The target is a hotdog fold thioesterase from Actinomycetes, and the sequence shown may be only one domain of it.

Target sequence: MTEELPVAQSVRTMLEGDRTCELLGIQVEFAKDGQSRATMRVRPDMVNGHAIVHGGLVFSLADTTFACAVNSYGPPVVTASADVTYLRPGSLGDVLVAEAVTRARRGRSLVCDVTVRCGEEIIAEFRGRGAQLKDDRGRPGG

Starting binder, a 75-residue minibinder: MLTPRRALADFLLSLDGLLERYGPDPDVVIRVSIEFDYERGTARATGSNSRGDEAFARAFRRIAEQFEREYRRAN

Computed backbone of the complex, before any changes:
Amino acid sequence: MTEELPVAQSVRTMLEGDRTCELLGIQVEFAKDGQSRATMRVRPDMVNGHAIVHGGLVFSLADTTFACAVNSYGPPVVTASADVTYLRPGSLGDVLVAEAVTRARRGRSLVCDVTVRCGEEIIAEFRGRGAQLKDDRGRPGG
Amino acid sequence: MLTPRRALADFLLSLDGLLERYGPDPDVVIRVSIEFDYERGTARATGSNSRGDEAFARAFRRIAEQFEREYRRAN
Repeated sequence: MTEELPVAQSVRTMLEGDRTCELLGIQVEFAKDGQSRATMRVRPDMVNGHAIVHGGLVFSLADTTFACAVNSYGPPVVTASADVTYLRPGSLGDVLVAEAVTRARRGRSLVCDVTVRCGEEIIAEFRGRGAQLKDDRGRPGG
Repeated sequence: MLTPRRALADFLLSLDGLLERYGPDPDVVIRVSIEFDYERGTARATGSNSRGDEAFARAFRRIAEQFEREYRRAN
């Protein structure tokens, strides 16, 4: 039995040049079959004066998790749109968990939802639309 | 140096000010959408809060327009 890696090779390749994940401490725990999960601990350098994590960093976590999910099918996918709803602030010391699920694939278009949580509390909901880049034959890969 | 990634980062930093002012209220939901057009090298941002606050809408439009200009200039 060949042990299947929790992070698809296409995602590992995508992440090799992604210094943002390293700087933010985003750890991708799983990315395959259009699904992904990543975590980010909220450090002191990530919060405003009220010890609330910057919304842009919540966005970055969600966007990274989205990218991992949609790129886990193999063919490269770029972000065509992102919609984020901020529901609760995250706080210093929180471990934010983002979970992405691809909801639909049609042609080169993908729709994927990401929920960002701390414990049972939902911090943000994110919907991304991805556009798969064409292969050499002008067909969707996948 | 101005890049598309830096334009987005600057926008998200400006958005943090609005989120700090309006976001702590548990009865207020803030929604932000960004669309990218890679062929034209442009982006568009829209945003709302669930109360329909015109002060929020005006402030958001200002930072969104700056982002949209900077993103285009960077491409």

The structures and effects described here come from a structure prediction model rather than from measurements, and real binding may differ.

### Trial 1: positions 30, 32 and 34

The first trial puts leucine in place of Ile30, arginine in place of Val32 and glutamine in place of Ile34, all on the binder's first strand. The variant ranks far lower than the starting design, which remains the template. In the template, the backbones of these three residues hydrogen-bond with those of target residues Tyr86, Val84 and Ala82, and the Ile34 side chain also rests against the target's Phe59. The model finds no trustworthy placement for the variant, so its contacts cannot be compared. Polar glutamine probably suits the spot beside aromatic Phe59 less well than isoleucine, but the trial does not separate the three changes.

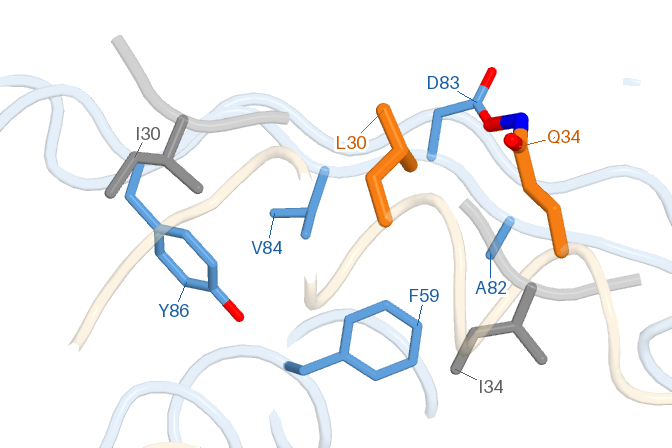
Leucine in place of Ile30 and glutamine in place of Ile34, with the old side chains in gray, the new ones in orange and target residues Phe59, Ala82, Asp83, Val84 and Tyr86 in blue. Here and below, any dashes link polar atoms that lie close in one sampled model; some don't hold up in repeat predictions, and the text doesn't count them.

### Trial 2: positions 12, 33 and 36

Here tyrosine takes the place of Leu12 on the first helix, while methionine replaces Ser33 and arginine replaces Phe36 on the strand. The combination is predicted to weaken binding by a large margin, and the template stands. Leu12 sits against the target's Gly56 and Phe59, Ser33 hydrogen-bonds to the target's Asp83, and Phe36 covers the target's Thr79 and Ala80. Again the model cannot settle on a pose, so the new contacts are unknown. One likely difficulty is the charged arginine where a greasy aromatic ring had been.

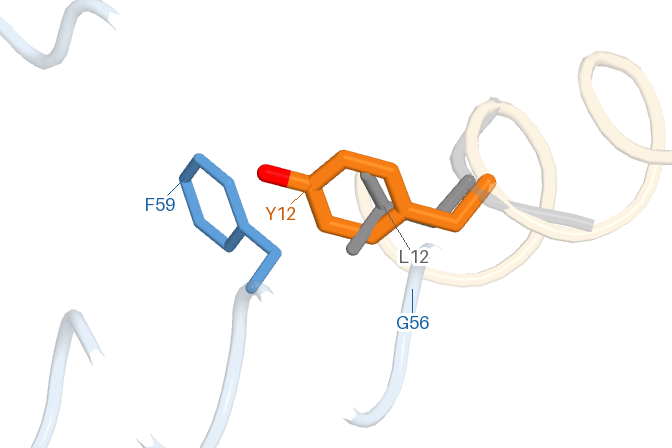
Tyrosine in place of Leu12, laid onto the earlier design's pose, near target residues Gly56 and Phe59.

### Trial 3: positions 32, 33 and 35

This trial places tryptophan in place of Val32, valine in place of Ser33 and leucine in place of Glu35. It is expected to be a far weaker binder than the template, which is kept. Yet Trp32 gains contact with the target's Phe59, Val84 and Tyr86 while its backbone stays paired with Val84. Val33 still touches the target's Asp83 but cannot make the hydrogen bond that serine made, and Leu35 stays against Ser81 of the target. Elsewhere, the binder's Ile34 loses Phe59. The added bulk at position 32 may crowd Ile34 out, so a gain at one residue can be paid for at its neighbor.

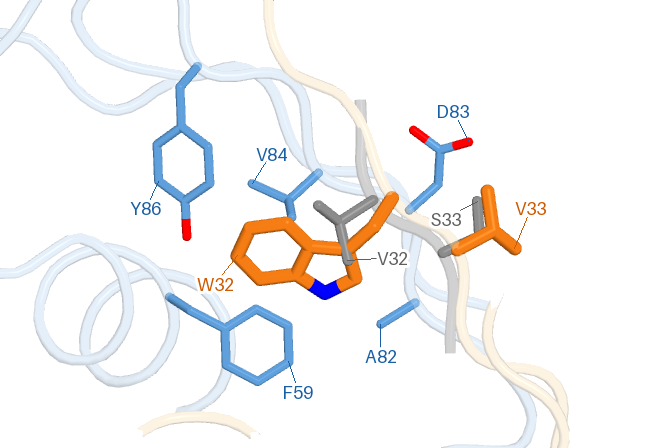
Tryptophan in place of Val32 and valine in place of Ser33, near target residues Phe59, Ala82, Asp83, Val84 and Tyr86.

### Trial 4: positions 16 and 35

Leucine replaces Asp16 on the helix, and lysine replaces Glu35 on the strand. The pair ranks far below the template, which does not change. Asp16 is a busy residue: its side chain hydrogen-bonds to the target's His54 and to the backbone of Gly55 and Gly56. Glu35 only rests against Ser81 of the target. The variant has no reliable modelled pose, but leucine cannot form any of those side-chain hydrogen bonds, which probably contributes to the loss.

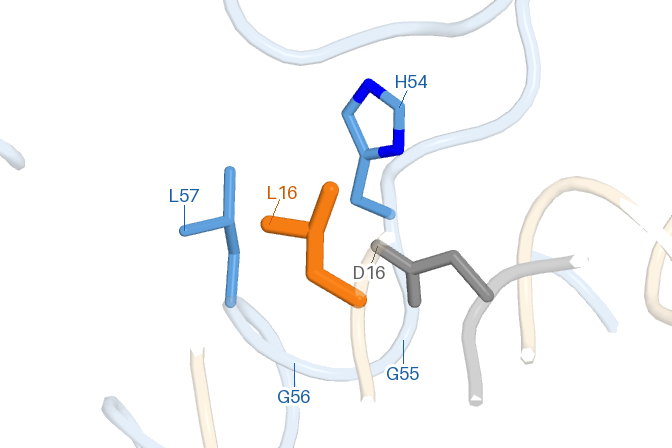
Leucine in place of Asp16, near target residues His54, Gly55, Gly56 and Leu57.

### Trial 5: positions 19 and 40

Methionine goes in place of Leu19 on the helix, and aspartate in place of Arg40 in a loop. This variant is predicted to bind more tightly and becomes the new template, carrying both changes forward. Leu19 touches the target's Gly55 and Tyr86, whereas Met19 keeps only Tyr86. Position 40 has no lasting contact with the target before or after. The contacts do not account for the gain, and either change could be behind it.

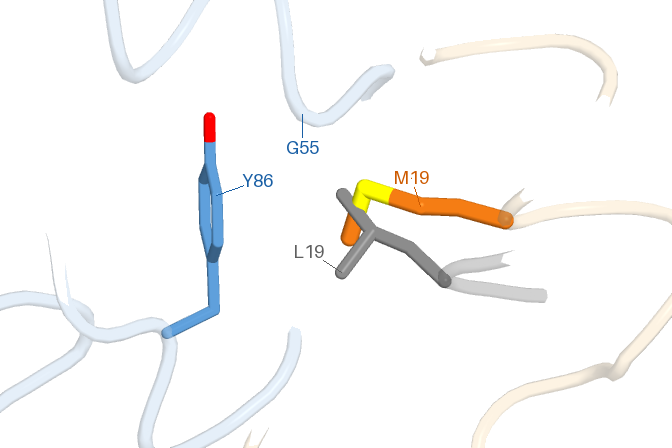
Methionine in place of Leu19, near target residues Gly55 and Tyr86.

### Trial 6: positions 15 and 19

Valine now replaces Leu15, and phenylalanine replaces Met19, both on the helix. The variant ranks lower, so the template keeps its leucine and methionine. Phe19 touches both Gly55 and Tyr86 of the target, one more residue than Met19 reaches. Leu15 had only a marginal contact with Tyr86, and the shorter valine loses it. That small loss hardly explains the result, and the extra contact at position 19 does not rescue it.

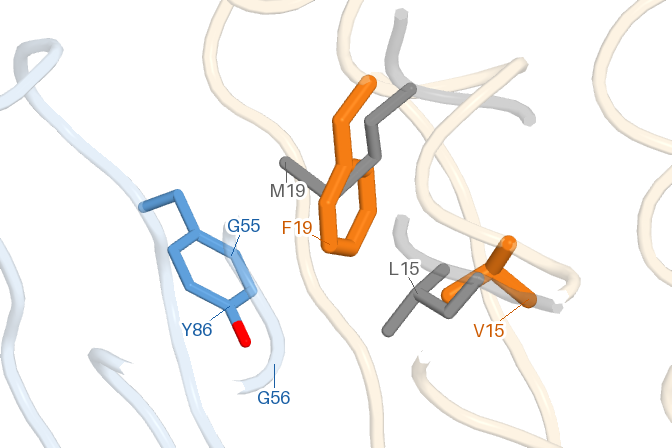
Phenylalanine in place of Met19 and valine in place of Leu15, near target residues Gly55, Gly56 and Tyr86.

### Trial 7: positions 5, 16 and 36

The changes are methionine in place of Arg5, asparagine in place of Asp16 and glutamine in place of Phe36. Together they are expected to reduce affinity greatly, and the template is retained. Arg5 hydrogen-bonds to the target's Thr20, a contact methionine does not replace. Asn16 keeps the contacts of Asp16: His54 and the backbone of Gly55 and Gly56. Gln36 holds the strand pairing with Ala80 and adds a side-chain hydrogen bond to the backbone of Thr79, but the ring's cover over both residues is gone. A polar side chain is probably a poor substitute for that greasy surface, though the loss at Arg5 may matter too.

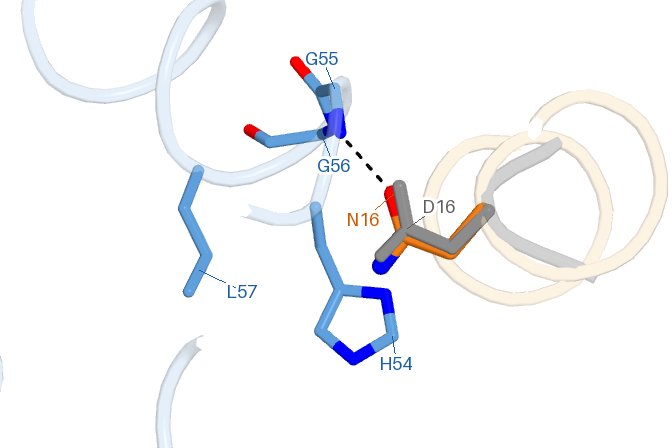
Asparagine in place of Asp16, near target residues His54, Gly55, Gly56 and Leu57.

### Trial 8: positions 12, 16 and 29

Phenylalanine replaces Leu12, glutamate replaces Asp16, and isoleucine replaces Val29 in the loop before the strand. The variant ranks higher, and all three changes enter the template. Phe12 rests on the same target residues as leucine did, Gly56 and Phe59, and Ile29 stays against Leu87. Glu16 gives up the backbone of Gly55 and Gly56 but hydrogen-bonds to the side chain of His54. The longer acid may suit that histidine, although the trial cannot say which change brings the improvement.

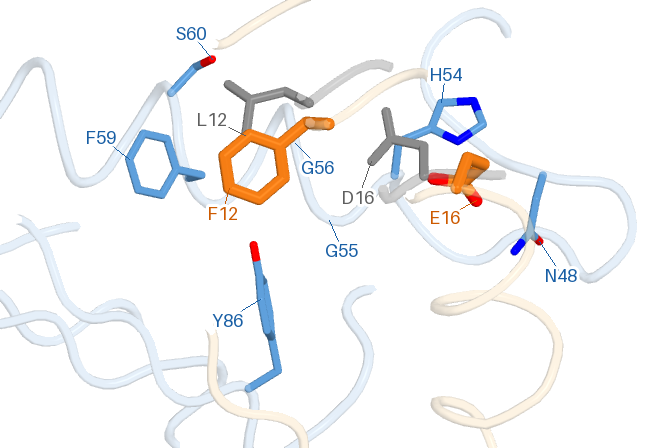
Glutamate in place of Asp16 and phenylalanine in place of Leu12, near target residues Asn48, His54, Gly55, Gly56, Phe59, Ser60 and Tyr86.

### Trial 9: positions 12 and 29

This trial returns leucine in place of Phe12 and puts threonine in place of Ile29. Predicted binding is much weaker, and the template is unchanged. Both new residues touch what the old ones touched: Leu12 meets the target's Gly56 and Phe59, and Thr29 meets Leu87. The binder's Glu20 loses its contact with His50. Threonine is more polar than isoleucine and may suit the greasy Leu87 less, but the listed contacts leave most of this large drop unexplained.

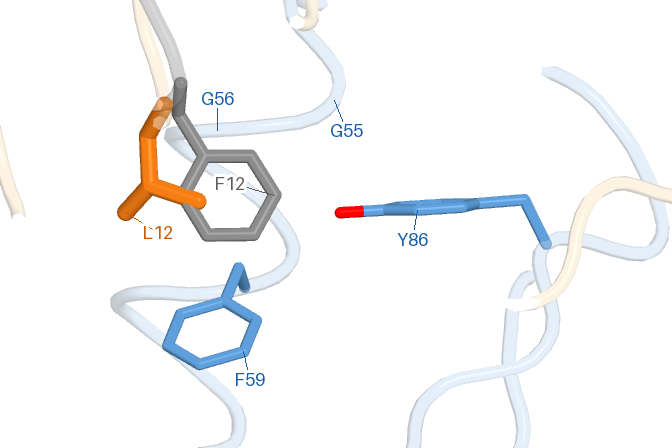
Leucine in place of Phe12, near target residues Gly55, Gly56, Phe59 and Tyr86.

### Trial 10: positions 16, 32 and 36

Asparagine stands in place of Glu16, and tyrosine in place of both Val32 and Phe36. The set is expected to be a far weaker binder, so none of it is carried forward. Asn16 keeps its hydrogen bond to His54. Tyr32 gains contact with the target's Phe59, Val84 and Tyr86, including a hydrogen bond to Tyr86. Tyr36 stays paired with Ala80 but no longer covers Thr79, Ile30 loses its side-chain contact with Tyr86, and the whole binder shifts. The added hydroxyl at position 36 may be unwelcome on that greasy patch, but the shift makes any single cause uncertain.

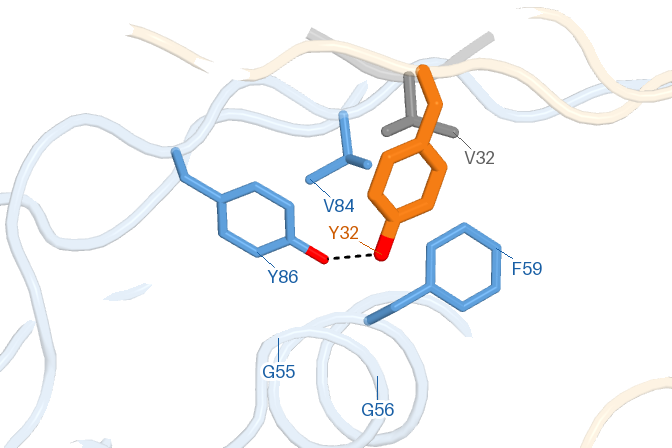
Tyrosine in place of Val32, near target residues Gly55, Gly56, Phe59, Val84 and Tyr86.

### Trial 11: positions 20, 29 and 35

Serine replaces Glu20, leucine replaces Ile29, and lysine replaces Glu35. The result ranks far lower, leaving the template as it was. Glu20 lies against the target's Asn48 and His50, while the much smaller serine keeps only a faint contact with Asn48. Leu29 and Lys35 still touch Leu87 and Ser81 respectively. The clearest visible loss is therefore at position 20, where serine is probably too short.

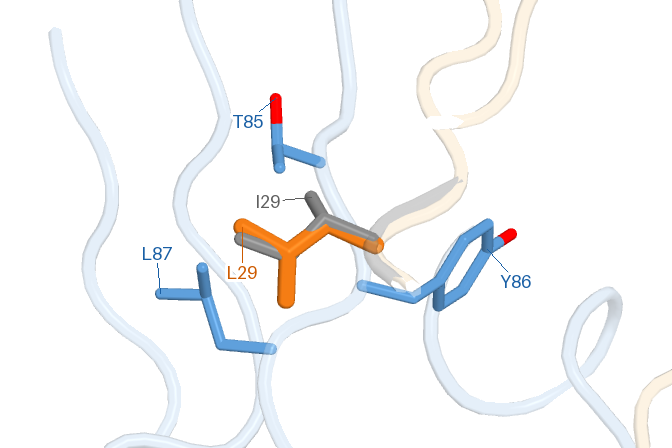
Leucine in place of Ile29, near target residues Thr85, Tyr86 and Leu87.

### Trial 12: positions 36 and 39

Isoleucine takes the place of Phe36, and threonine that of Glu39 in the following loop. The pair is predicted to bind more weakly, and the template stays. Ile36 preserves the backbone pairing with Ala80, but its side chain no longer rests on Thr79 or Ala80. Position 39 has no steady target contact in either version. The likeliest reason is that isoleucine, though greasy, lacks the reach of the aromatic ring.

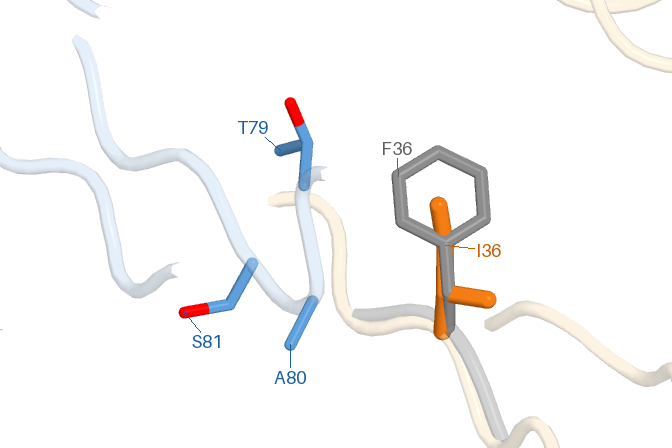
Isoleucine in place of Phe36, near target residues Thr79, Ala80 and Ser81.

### Trial 13: positions 12, 16 and 32

Leucine replaces Phe12, asparagine replaces Glu16, and tyrosine replaces Val32. This combination ranks level with the template, which is not replaced. Tyr32 again reaches the target's Phe59, Val84 and Tyr86, with a hydrogen bond to Tyr86. Asn16 loses the hydrogen bond to His54 but makes one to the backbone of Gly56. Elsewhere, Met19 gains Gly55, while Glu20 trades His50 for a hydrogen bond to the backbone of Gly49 and Arg31 loses its packing against Asp83. Gains and losses may simply offset one another.

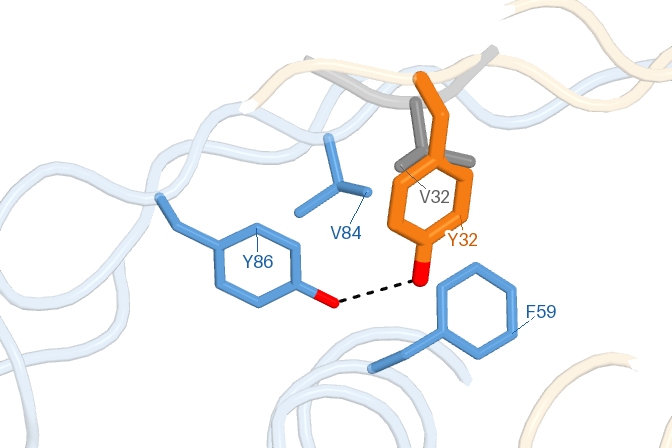
Tyrosine in place of Val32, near target residues Phe59, Val84 and Tyr86.

### Trial 14: positions 12, 24 and 32

Leucine again replaces Phe12 and tyrosine again replaces Val32, now with arginine in place of Pro24 in a loop. The variant is expected to enhance affinity and becomes the new template, with all three changes kept. Leu12 holds on to Phe59 but not Gly56. Arg24 rests against the target's His50, where proline had touched Ile52. Tyr32 makes the same contacts as before with Phe59, Val84 and Tyr86. An aromatic side chain that can also hydrogen-bond seems to suit this spot, though Arg24 may share the credit.

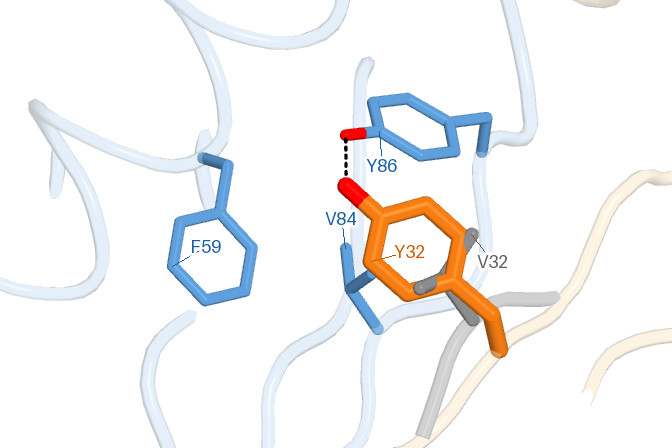
Tyrosine in place of Val32, near target residues Phe59, Val84 and Tyr86.

### Trial 15: positions 24, 30 and 36

Phenylalanine replaces Arg24, valine replaces Ile30, and leucine replaces Phe36. Predicted binding falls far below that of the template, which is kept. Phe24 swaps the target's His50 for Ile52, and Val30 keeps its backbone pairing with Tyr86. Leu36 stays paired with Ala80, but its side chain leaves Thr79 and Ala80 uncovered. The binder's Ile34 also moves from Phe59 to Ala82. Losing the aromatic ring at position 36 is a plausible contributor, but not an isolated one.

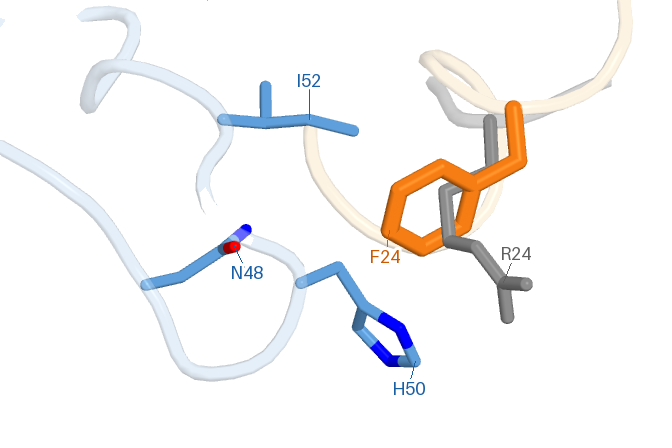
Phenylalanine in place of Arg24, near target residues Asn48, His50 and Ile52.

### Trial 16: positions 20, 24 and 31

Glutamine goes in place of Glu20, tyrosine in place of Arg24 and leucine in place of Arg31. The variant ranks far lower, and the template holds. Gln20 has only slight contact with the target's Asn48 and His54. Tyr24 hydrogen-bonds to Asn48 and touches Ile52, but leaves His50. Leu31 rests on Thr85 and cannot form the salt bridge that Arg31 makes with Asp83. Loss of that charge pairing probably hurts, alongside the weaker contact at position 20.

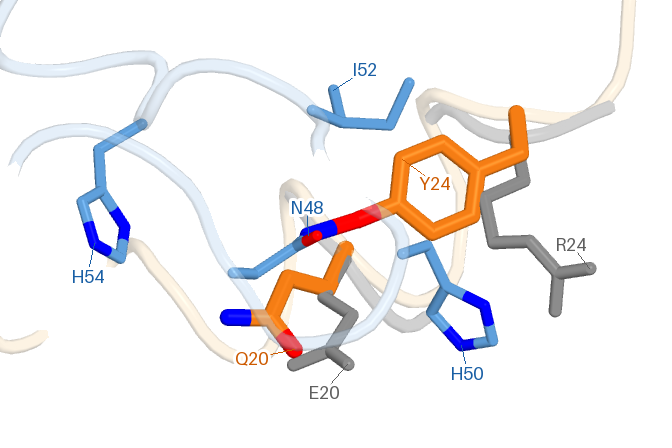
Tyrosine in place of Arg24 and glutamine in place of Glu20, near target residues Asn48, His50, Ile52 and His54.

### The overall best design

The template set in Trial 14 is the best overall and ranks far higher than the starting design. It differs from the start by Glu16, Met19, Arg24, Ile29, Tyr32 and Asp40; position 12 is leucine once more.

Best design: MLTPRRALADFLLSLEGLMERYGRDPDVIIRYSIEFDYEDGTARATGSNSRGDEAFARAFRRIAEQFEREYRRAN

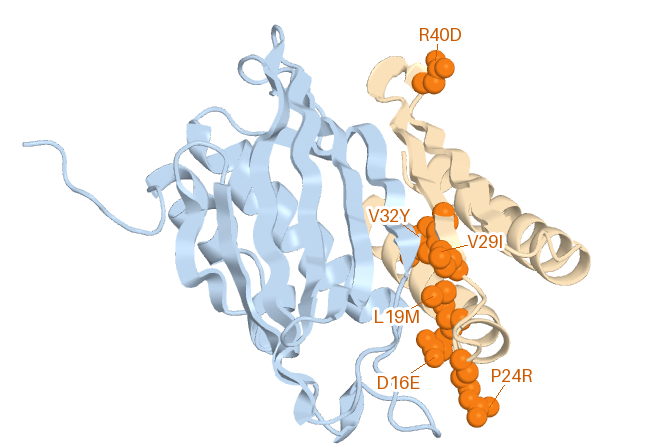
The whole complex, with the target in pale blue, the binder in pale orange and the side chains that differ from the start as orange spheres.

### What this target wants from a binder

The predictions favor a binder strand whose backbone pairs with the target's strand from Ala80 to Tyr86. Pairing alone is not enough, since several much weaker variants keep it. Position 36 favors phenylalanine over the target's Thr79 and Ala80: arginine, glutamine, tyrosine, isoleucine and leucine all appear in lower-ranked sets, though never alone. Position 32 favors tyrosine beside Phe59, Val84 and Tyr86, provided its neighbors stay in place; tryptophan came with a large loss. Isoleucine at position 34 suits Phe59, and arginine at position 31 suits the acidic Asp83.

On the helix, position 16 favors an acid facing His54 and the nearby glycines. Leucine there came with a large loss, while asparagine gave mixed results. Glutamate at position 20 is preferred to serine or glutamine near Asn48 and His50. Position 12 accepts leucine or phenylalanine, and methionine is the best choice seen at position 19. In the loops, the predictions lean toward isoleucine at position 29 against Leu87 and arginine at position 24 near His50.

The changes to avoid are those that put polar or charged groups on the greasy patches, remove the charge facing Asp83, or shorten the side chain at position 20. Because every trial combined changes, these remain preferences to test one at a time.